# Designing a minibinder against a TnsA domain protein

The target is a TnsA endonuclease N-terminal domain-containing protein from Lachnospiraceae. Its binding site combines an exposed β-strand, bearing aromatic and aliphatic side chains, with a nearby arginine-rich helix.

Target sequence: MYRYKKPIERARSSAYGNNYWIFHSSKVHRRVAVFSNLEYENILTLEMDPEVEWYCEYPLETTVYVGGKEEKILFDVWVKYTDGREAFQGVAYTTTEETHKTIAMQAKWCIQNGLEFEFRNEKVIHKGRYFIRNLNVLAARARRFRLSSVNADQMIRGFLHEKKRITIEELVGSGWFESERTIDYLADLYYRGIINLHNIPSECINGKMEVIICG

The starting binder has 71 residues: MSDLKRLSPELRERLERLMRKYGAEDGLAFVTDYGIIIVVVRKGENILHVPINFFSDEEIVEIVEEFLERV

Predicted starting complex, target first:
């Protein structure tokens, strides 16, 4: 079903960056290792995106001709979306000339092969000042909640269905969960795409932040 | 010397032993705004980051050892 399941072996034997991040993915059911801060941040956005069904870091190394010379390219990620779309991703900051050249080669190869390509830069990945920070919190809390095996899904879905929009502090005040457990529960719902948090790129998670039912 | 004070004493001791065994230069554990603890271990030019709230102590030790052994 999935075209790419595991990274190429070369990625493990040769470092392309020196900032190793190890992340456990519930989506792909294994540890994921990447070699730059931006690559980690990109992976986190994929992990926390309910429209992403699957992803694979370092899926393919191949070649493309540039100026009559064969150049090696490495894709940073391959993604499968829940609607069936697939894409390769190149992850890089927008600020360097070498970045533009690499991204152009990756895109060219995808066009030549009838494949989709997505450029994932800091503007797309970071979205706002607090987005990555909030996603780190939500990812960790969602994993902890799932491991606790608490089954309150139907109760909270019923509550939020009646009140389509509520602040976190109002939810805590309703008496469903103690305040320290509320973020865990919201993180699980966010991870599963049942809710969104209003202004999540622009504010740290706080009591005034609104919980919004998706769908 | 490393600054792993934010970790439990048992985990801190195990990680410090691994760092001595494999020659790592520095280690740090810090907490982010909402209680995410990140362990950072440096050996040469290579820097490992582990958001440890995802993992048991045994998993953290395993991840750090695999990193230090491979680099």
């Amino acid at each position: 079903m999935y075209r790419y399941k595991k990274p190429i072996e070369r990625a493990r034997s040769s470092a392309y960056g020196n900032n190793y991040w190890i992340f456990h993915s519930s989506k792909v059911h294994r540890r994921v290792a990447v070699f730059s801060n931006l690559e980690y941040e990109n992976i986190l956005t994929l992990e926390m995106d309910p429209e992403v069904e699957w992803y694979c870091e370092y899926p393919l190394e191949t070649t493309v001709y540039v100026g009559g010379k064969e150049e090696k390219i490495l894709f940073d990620v391959w993604v499968k979306y829940t609607d069936g779309r697939e894409a390769f991703q190149g992850v890089a900051y927008t600020t360097t000339e070498e970045t533009h050249k690499t991204i152009a080669m990756q895109a060219k190869w995808c066009i030549q092969n009838g494949l989709e390509f997505e450029f994932r830069n800091e503007k797309v990945i970071h979205k706002g000042r607090y987005f990555i920070r909030n996603l780190n919190v939500l990812a960790a809390r969602a994993r902890r909640f799932r491991l606790s095996s608490v089954n309150a899904d139907q109760m909270i879905r019923g509550f939020l269905h009646e009140k389509k929009r509520i602040t976190i502090e109002e939810l805590v005040g309703s008496g469903w969960f103690e305040s320290e457990r509320t973020i865990d529960y919201l993180a699980d719902l966010y991870y599963r795409g049942i809710i969104n948090l209003h202004n999540i790129p622009s504010e740290c998670i706080n009591g005034k932040m609104e919980v919004i039912i998706c769908g | 010397m490393s600054d792993l004070k934010r970790l439990s004493p048992e985990l801190r001791e195990r990680l410090e032993r691994l760092m001595r065994k494999y020659g790592a230069e520095d280690g740090l554990a810090f907490v982010t705004d909402y209680g995410i603890i990140i362990v950072v271990v440096r050996k040469g030019e290579n820097i490992l980051h582990v958001p440890i709230n995802f993992f048991s102590d045994e998993e953290i030790v395993e991840i750090v050892e695999e990193f230090l052994e491979r680099v």

Every structure and binding effect described here is a computational prediction, not a measurement. Each mutant makes a few swaps in the binder and is compared with the running best.

## The paired strand and its neighbors

At the start, binder strand 3 pairs with target residues N18, Y20 and I22. The following loop rests F54 and F55 against the target, while helix 2 faces the target's Y20, I22 and R31.

With L4Q, I47T and F67W in place, the binder is predicted to bind far better. T47 keeps the backbone hydrogen bonds to target N18 and Y20, and W67 offers that Y20 a larger ring. Q4 grazes the target's R141 and R144, and the binder's D3 gains a backbone hydrogen bond to R144. No swap can be credited alone, and all three carry forward.

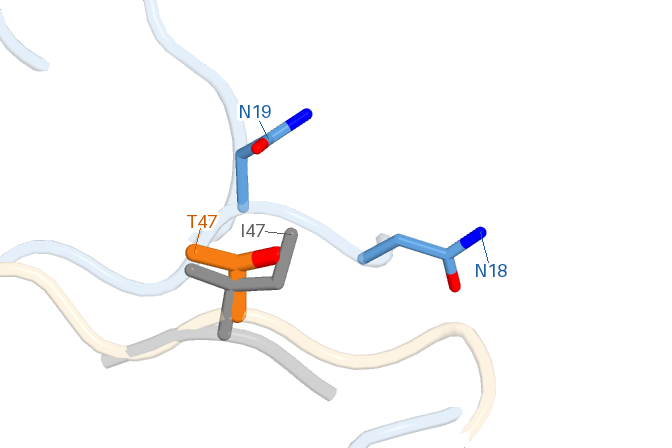
I47T beside target N18 and N19, with the old side chain gray, the new one orange and target residues blue. In every panel, a dashed line is a polar contact in that particular model; the description keeps to bonds found in a majority of the models.

If H49M and F55W are tested, the mutant is expected to come out behind the running best. M49 still contacts target N19 and W21 but loses the backbone pairing with I22. W55 trades the target's I22 and R31 for H24 and R143, and the binder shifts. Weaker strand pairing may contribute.

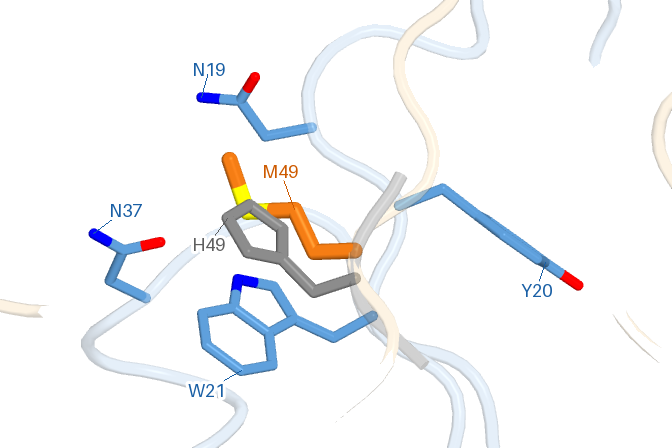
H49M with target N19, Y20, W21 and N37.

N53M and F55Q leave predicted affinity about unchanged, so the running best stays. M53 sits against target A140, as asparagine did. Q55 gives up the target's I22 and R31 but keeps F23 and hydrogen-bonds to the H24 backbone, perhaps offsetting the lost packing.

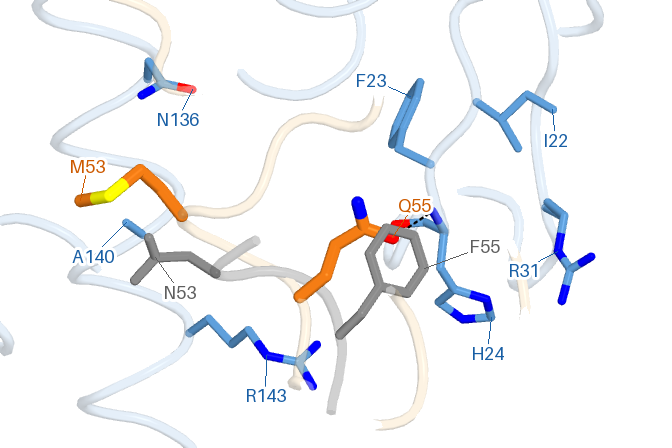
F55Q and N53M with target I22, F23, H24, R31 and A140.

D3W with T47M appears strongly detrimental to predicted binding. M47 preserves the strand pairing, but W3 loses the hydrogen bond to target R144 and finds no stable partner. A bulky ring may suit this charged patch poorly.

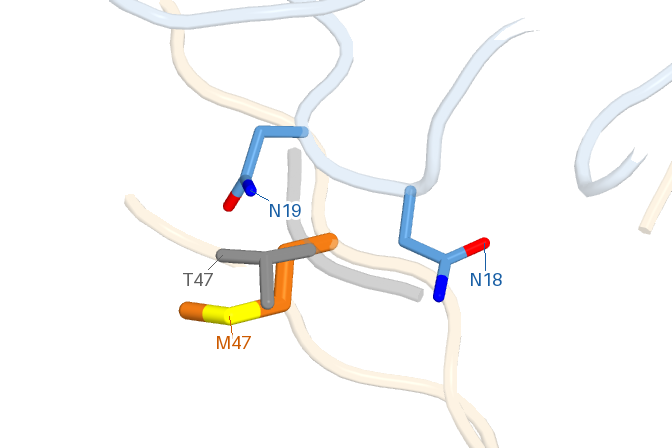
T47M beside target N18 and N19.

Carrying Y34M and L48K, the binder is predicted to bind far worse, and no reliable pose emerges. Y34 only brushed target R133 and V137, while L48 lay against target Y20. Putting a charge in that hydrophobic contact could be costly, though the swaps cannot be separated.

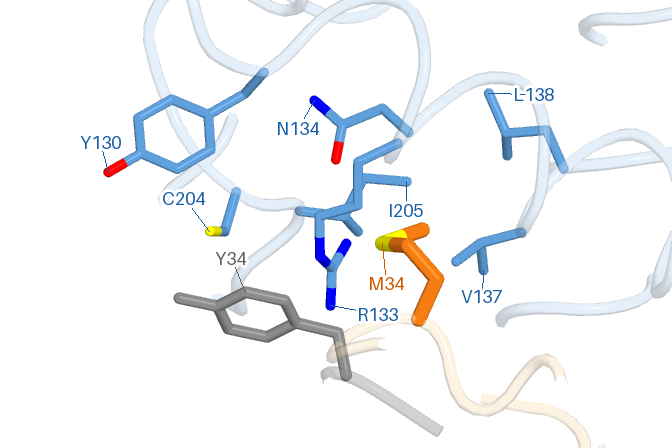
Y34M laid onto the earlier pose, near target R133, V137 and I205.

The H49F and P51W mutant is expected to land far behind the running best. F49 keeps histidine's contacts, and W51 reaches beyond target W21 to F23 and Y40. Meanwhile the binder's I38, V50 and N53 lose their packing on target W21, I22 and A140, respectively. The added bulk may crowd out those neighbors.

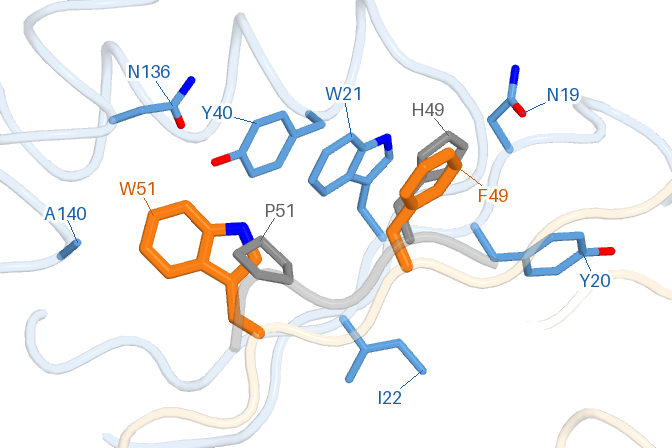
H49F and P51W with target N19, Y20, W21, I22 and Y40.

## The N-terminus and the loops around the target helix

D3N and S56D raise predicted affinity, and both join the running best. D3 made one backbone hydrogen bond to target R144. N3 hydrogen-bonds to the backbones of target R141 and F145, nestles against R144, and bonds through its own backbone to D184. A neutral amide can donate hydrogen bonds and avoids repelling D184, which may explain the fit. The binder's N53 also gains a bond to the target's A140 backbone. D56 has no steady contact, but an indirect role remains possible.

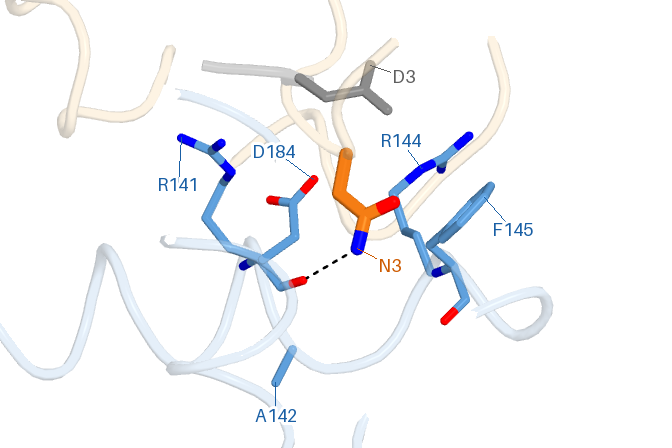
D3N with target R141, R144, F145 and D184, the old binder laid onto the new pose.

N46H with F55G looks highly damaging to modelled binding. H46 gains packing on target N18 and Y20, but glycine has no side chain to cover I22, F23 and R31. The pose moves, and binder N3 loses its bonds to target R141 and D184. The missing ring is a plausible cause.

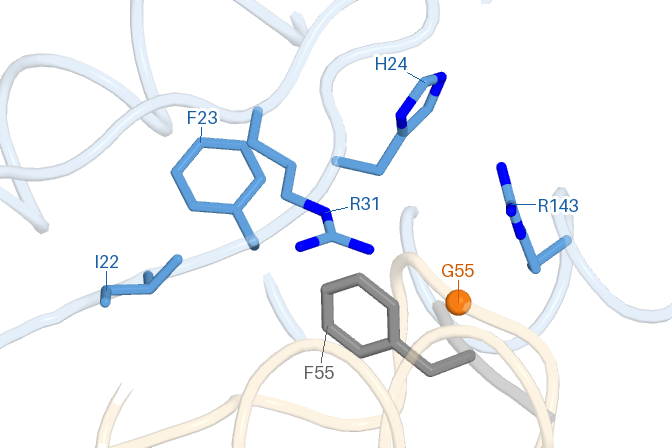
F55G with target I22, F23, H24, R31 and R143.

With S2G and N53L, predicted binding is far weaker. G2 loses serine's light contacts. L53 still touches target A140, but its side chain cannot hydrogen-bond to that backbone, and it leaves R144. The binder shifts and N3 again loses bonds, suggesting that positions 3 and 53 support each other.

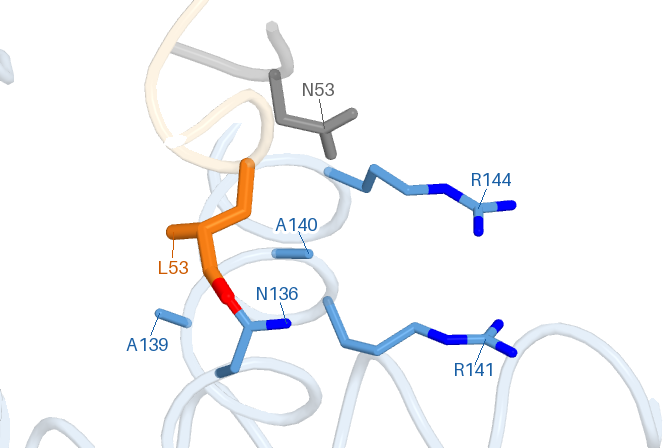
N53L with target N136, A140, R141 and R144.

A mutant with M1Q, Y34H and L48M is expected to trail the running best by a wide margin. Q1 loses methionine's faint contacts, while M48 stays on target Y20. Position 34 moves from the target's I183 and I205 to H126 and I132. The repositioned binder loses hydrogen bonds at N3, though which swap drives this is unclear.

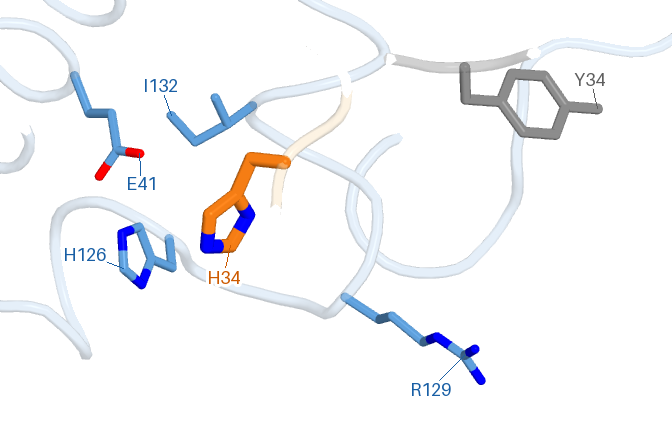
Y34H with target H126, R129 and I132, the old binder laid onto the new pose.

R6I and H49Y sharply lower computed affinity. Position 6 has no steady contact either way. Y49 keeps the strand pairing and adds a hydrogen bond to target N19, yet the pose changes and binder N3 loses its bonds to target R141 and D184. The local gain seems outweighed by losses farther away.

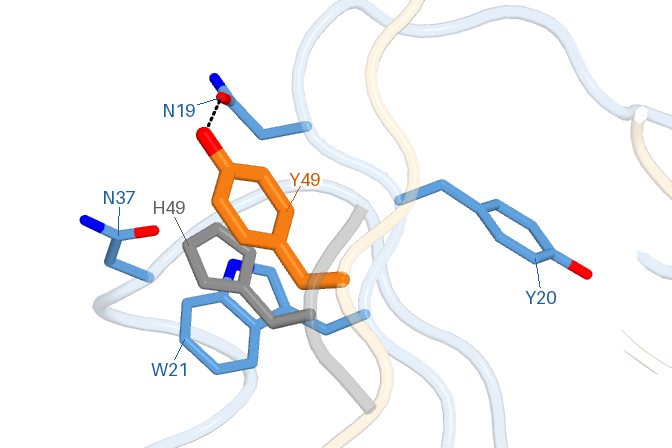
H49Y with target N19, Y20, W21 and N37.

Together, I36V, N53D and F55H appear detrimental to predicted binding. The shorter V36 trades target N136 and A140 for V137. D53 forms a salt bridge with R144 but loses the A140 hydrogen bond, and H55 bonds to the H24 backbone while leaving I22 and R31. Binder N3 loses bonds too, so the new polar contacts apparently fall short.

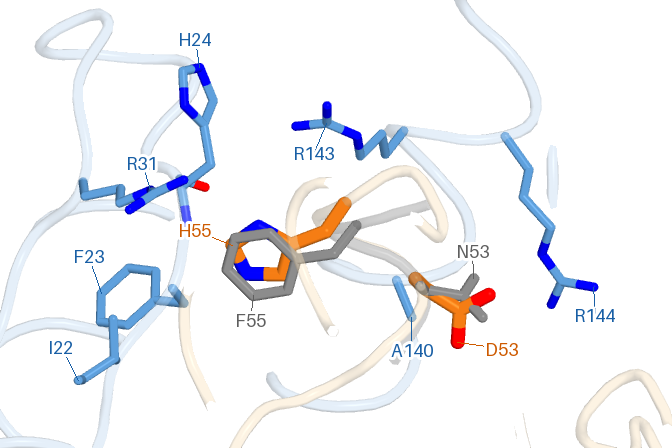
F55H and N53D with target F23, H24, A140 and R144.

## The sheet, helix 2 and the aromatic loop

With I38G, N46Y and E59S, the binder is predicted to bind much less well. Y46 rests more fully on target N18, but G38 abandons W21 and S59 loses the salt bridge to R31. The pose shifts, breaking bonds at binder N3. Glycine may also destabilize the binder's sheet.

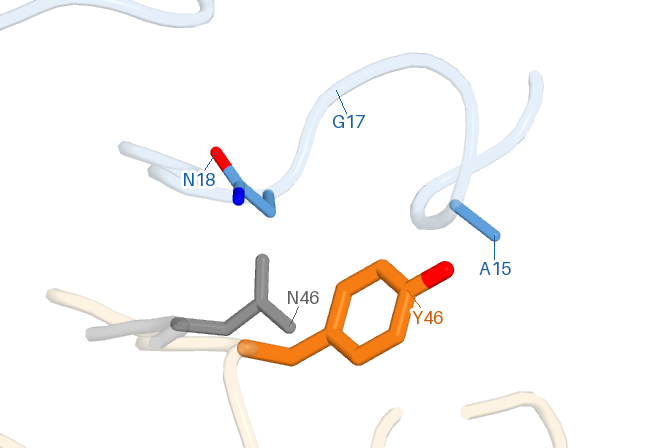
N46Y with target A15, G17 and N18.

S2Y, V50E and E59R are expected to put the binder far behind the running best. No dependable pose is found, so new contacts are unknown. V50 covered target I22 and E59 paired with target R31, so placing a charge on the first and a like charge beside the second could both hurt.

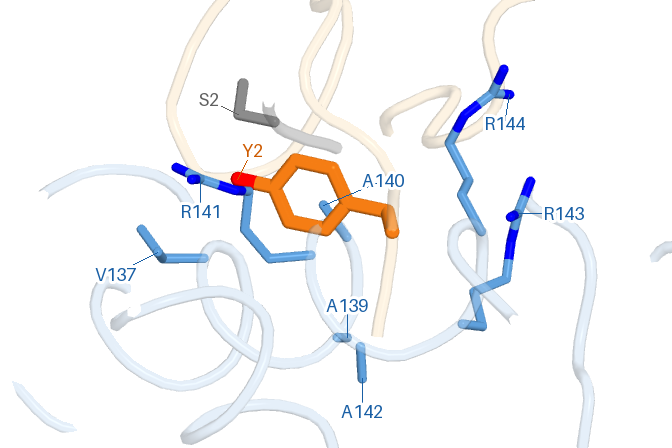
S2Y laid onto the earlier pose, near target A140, R141 and R144.

N46G, F54R and F55L cause a large drop in predicted affinity. Position 46 only skims target N18 either way. F54 spanned the target's F23, H24, A139, A140 and R143, whereas R54 keeps only R143, which shares its positive charge. L55 leaves target I22, F23 and R31. Losing both rings probably strips much of the hydrophobic contact.

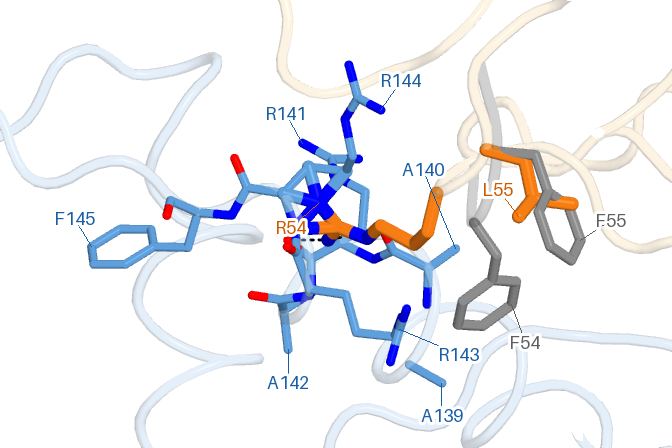
F54R and F55L with target A139, A140, R143 and R144.

## The outer loops and chain ends

E25P with E45K appears beneficial to predicted binding, and both carry forward. Position 25 has no steady target contact, and K45 actually loses a backbone hydrogen bond to target N18. Binder Y34 and I36 gain packing on target R133 and V137, but other contacts disappear. The contacts don't explain the gain, though proline might stiffen its loop.

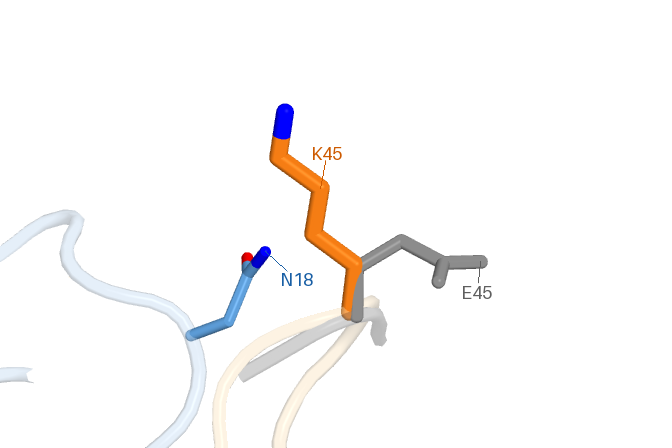
E45K beside target N18.

With N3K, Y34V and I63Y, predicted binding is weaker. K3 merely brushes target R144, losing asparagine's network and bringing positive charge toward arginines. V34 exchanges packing on target R133 for a backbone bond to N136, while Y63 keeps the contacts with I22 and R31. Position 3 is the likeliest cause.

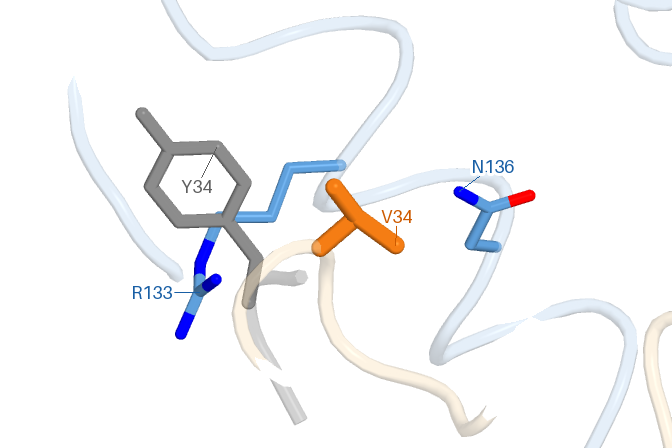
Y34V with target R133 and N136, the old binder laid onto the new pose.

The Q4M and V71D mutant is expected to come out about level with the running best, and is not kept. M4 lies against target R141 as glutamine did, and position 71 stays without a steady contact. Both positions seem to tolerate these swaps.

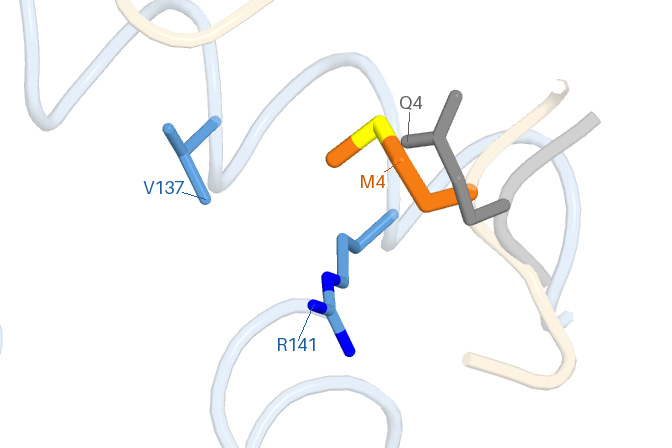
Q4M with target V137 and R141.

## What this target wants

The best design overall carries D3N, L4Q, E25P, E45K, I47T, S56D and F67W. It is predicted to bind far better than the start, with a confidently modelled interface.

Final sequence: MSNQKRLSPELRERLERLMRKYGAPDGLAFVTDYGIIIVVVRKGKNTLHVPINFFDDEEIVEIVEEWLERV

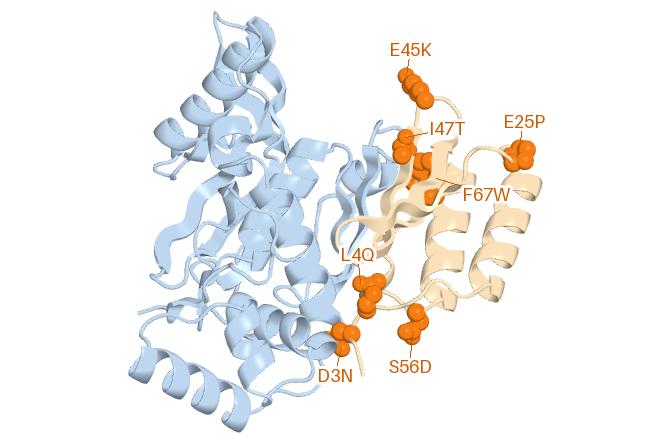
The final complex, with the target pale blue, the binder pale orange and side chains changed from the start as orange spheres.

The predictions favor a strand that pairs with target N18, Y20 and I22 through binder T47 and H49. Around it, they favor hydrophobic cover: binder I38 and P51 on target W21, L48 and W67 on Y20, and V50 and I63 on I22. Binder E59 and E62 supply negative charge for target R31.

At the target helix, the favored binder residues are small amides at 3 and 53 that hydrogen-bond to the backbone, with Y34 and I36 packing alongside. F54 bridges the target's strand and helix. Phenylalanine also suits binder position 55, although glutamine was tolerated in one mutant.

Since swaps always came in groups, the warnings are inferences. The predictions disfavor glycine at binder positions 38 and 55, charges at 48, 50 and 54, and larger side chains at 3 and 51. Every mutant replacing H49 also fared worse. Above all, they favor keeping the hydrogen bonds of binder N3, which distant swaps repeatedly disrupted even while adding contacts of their own.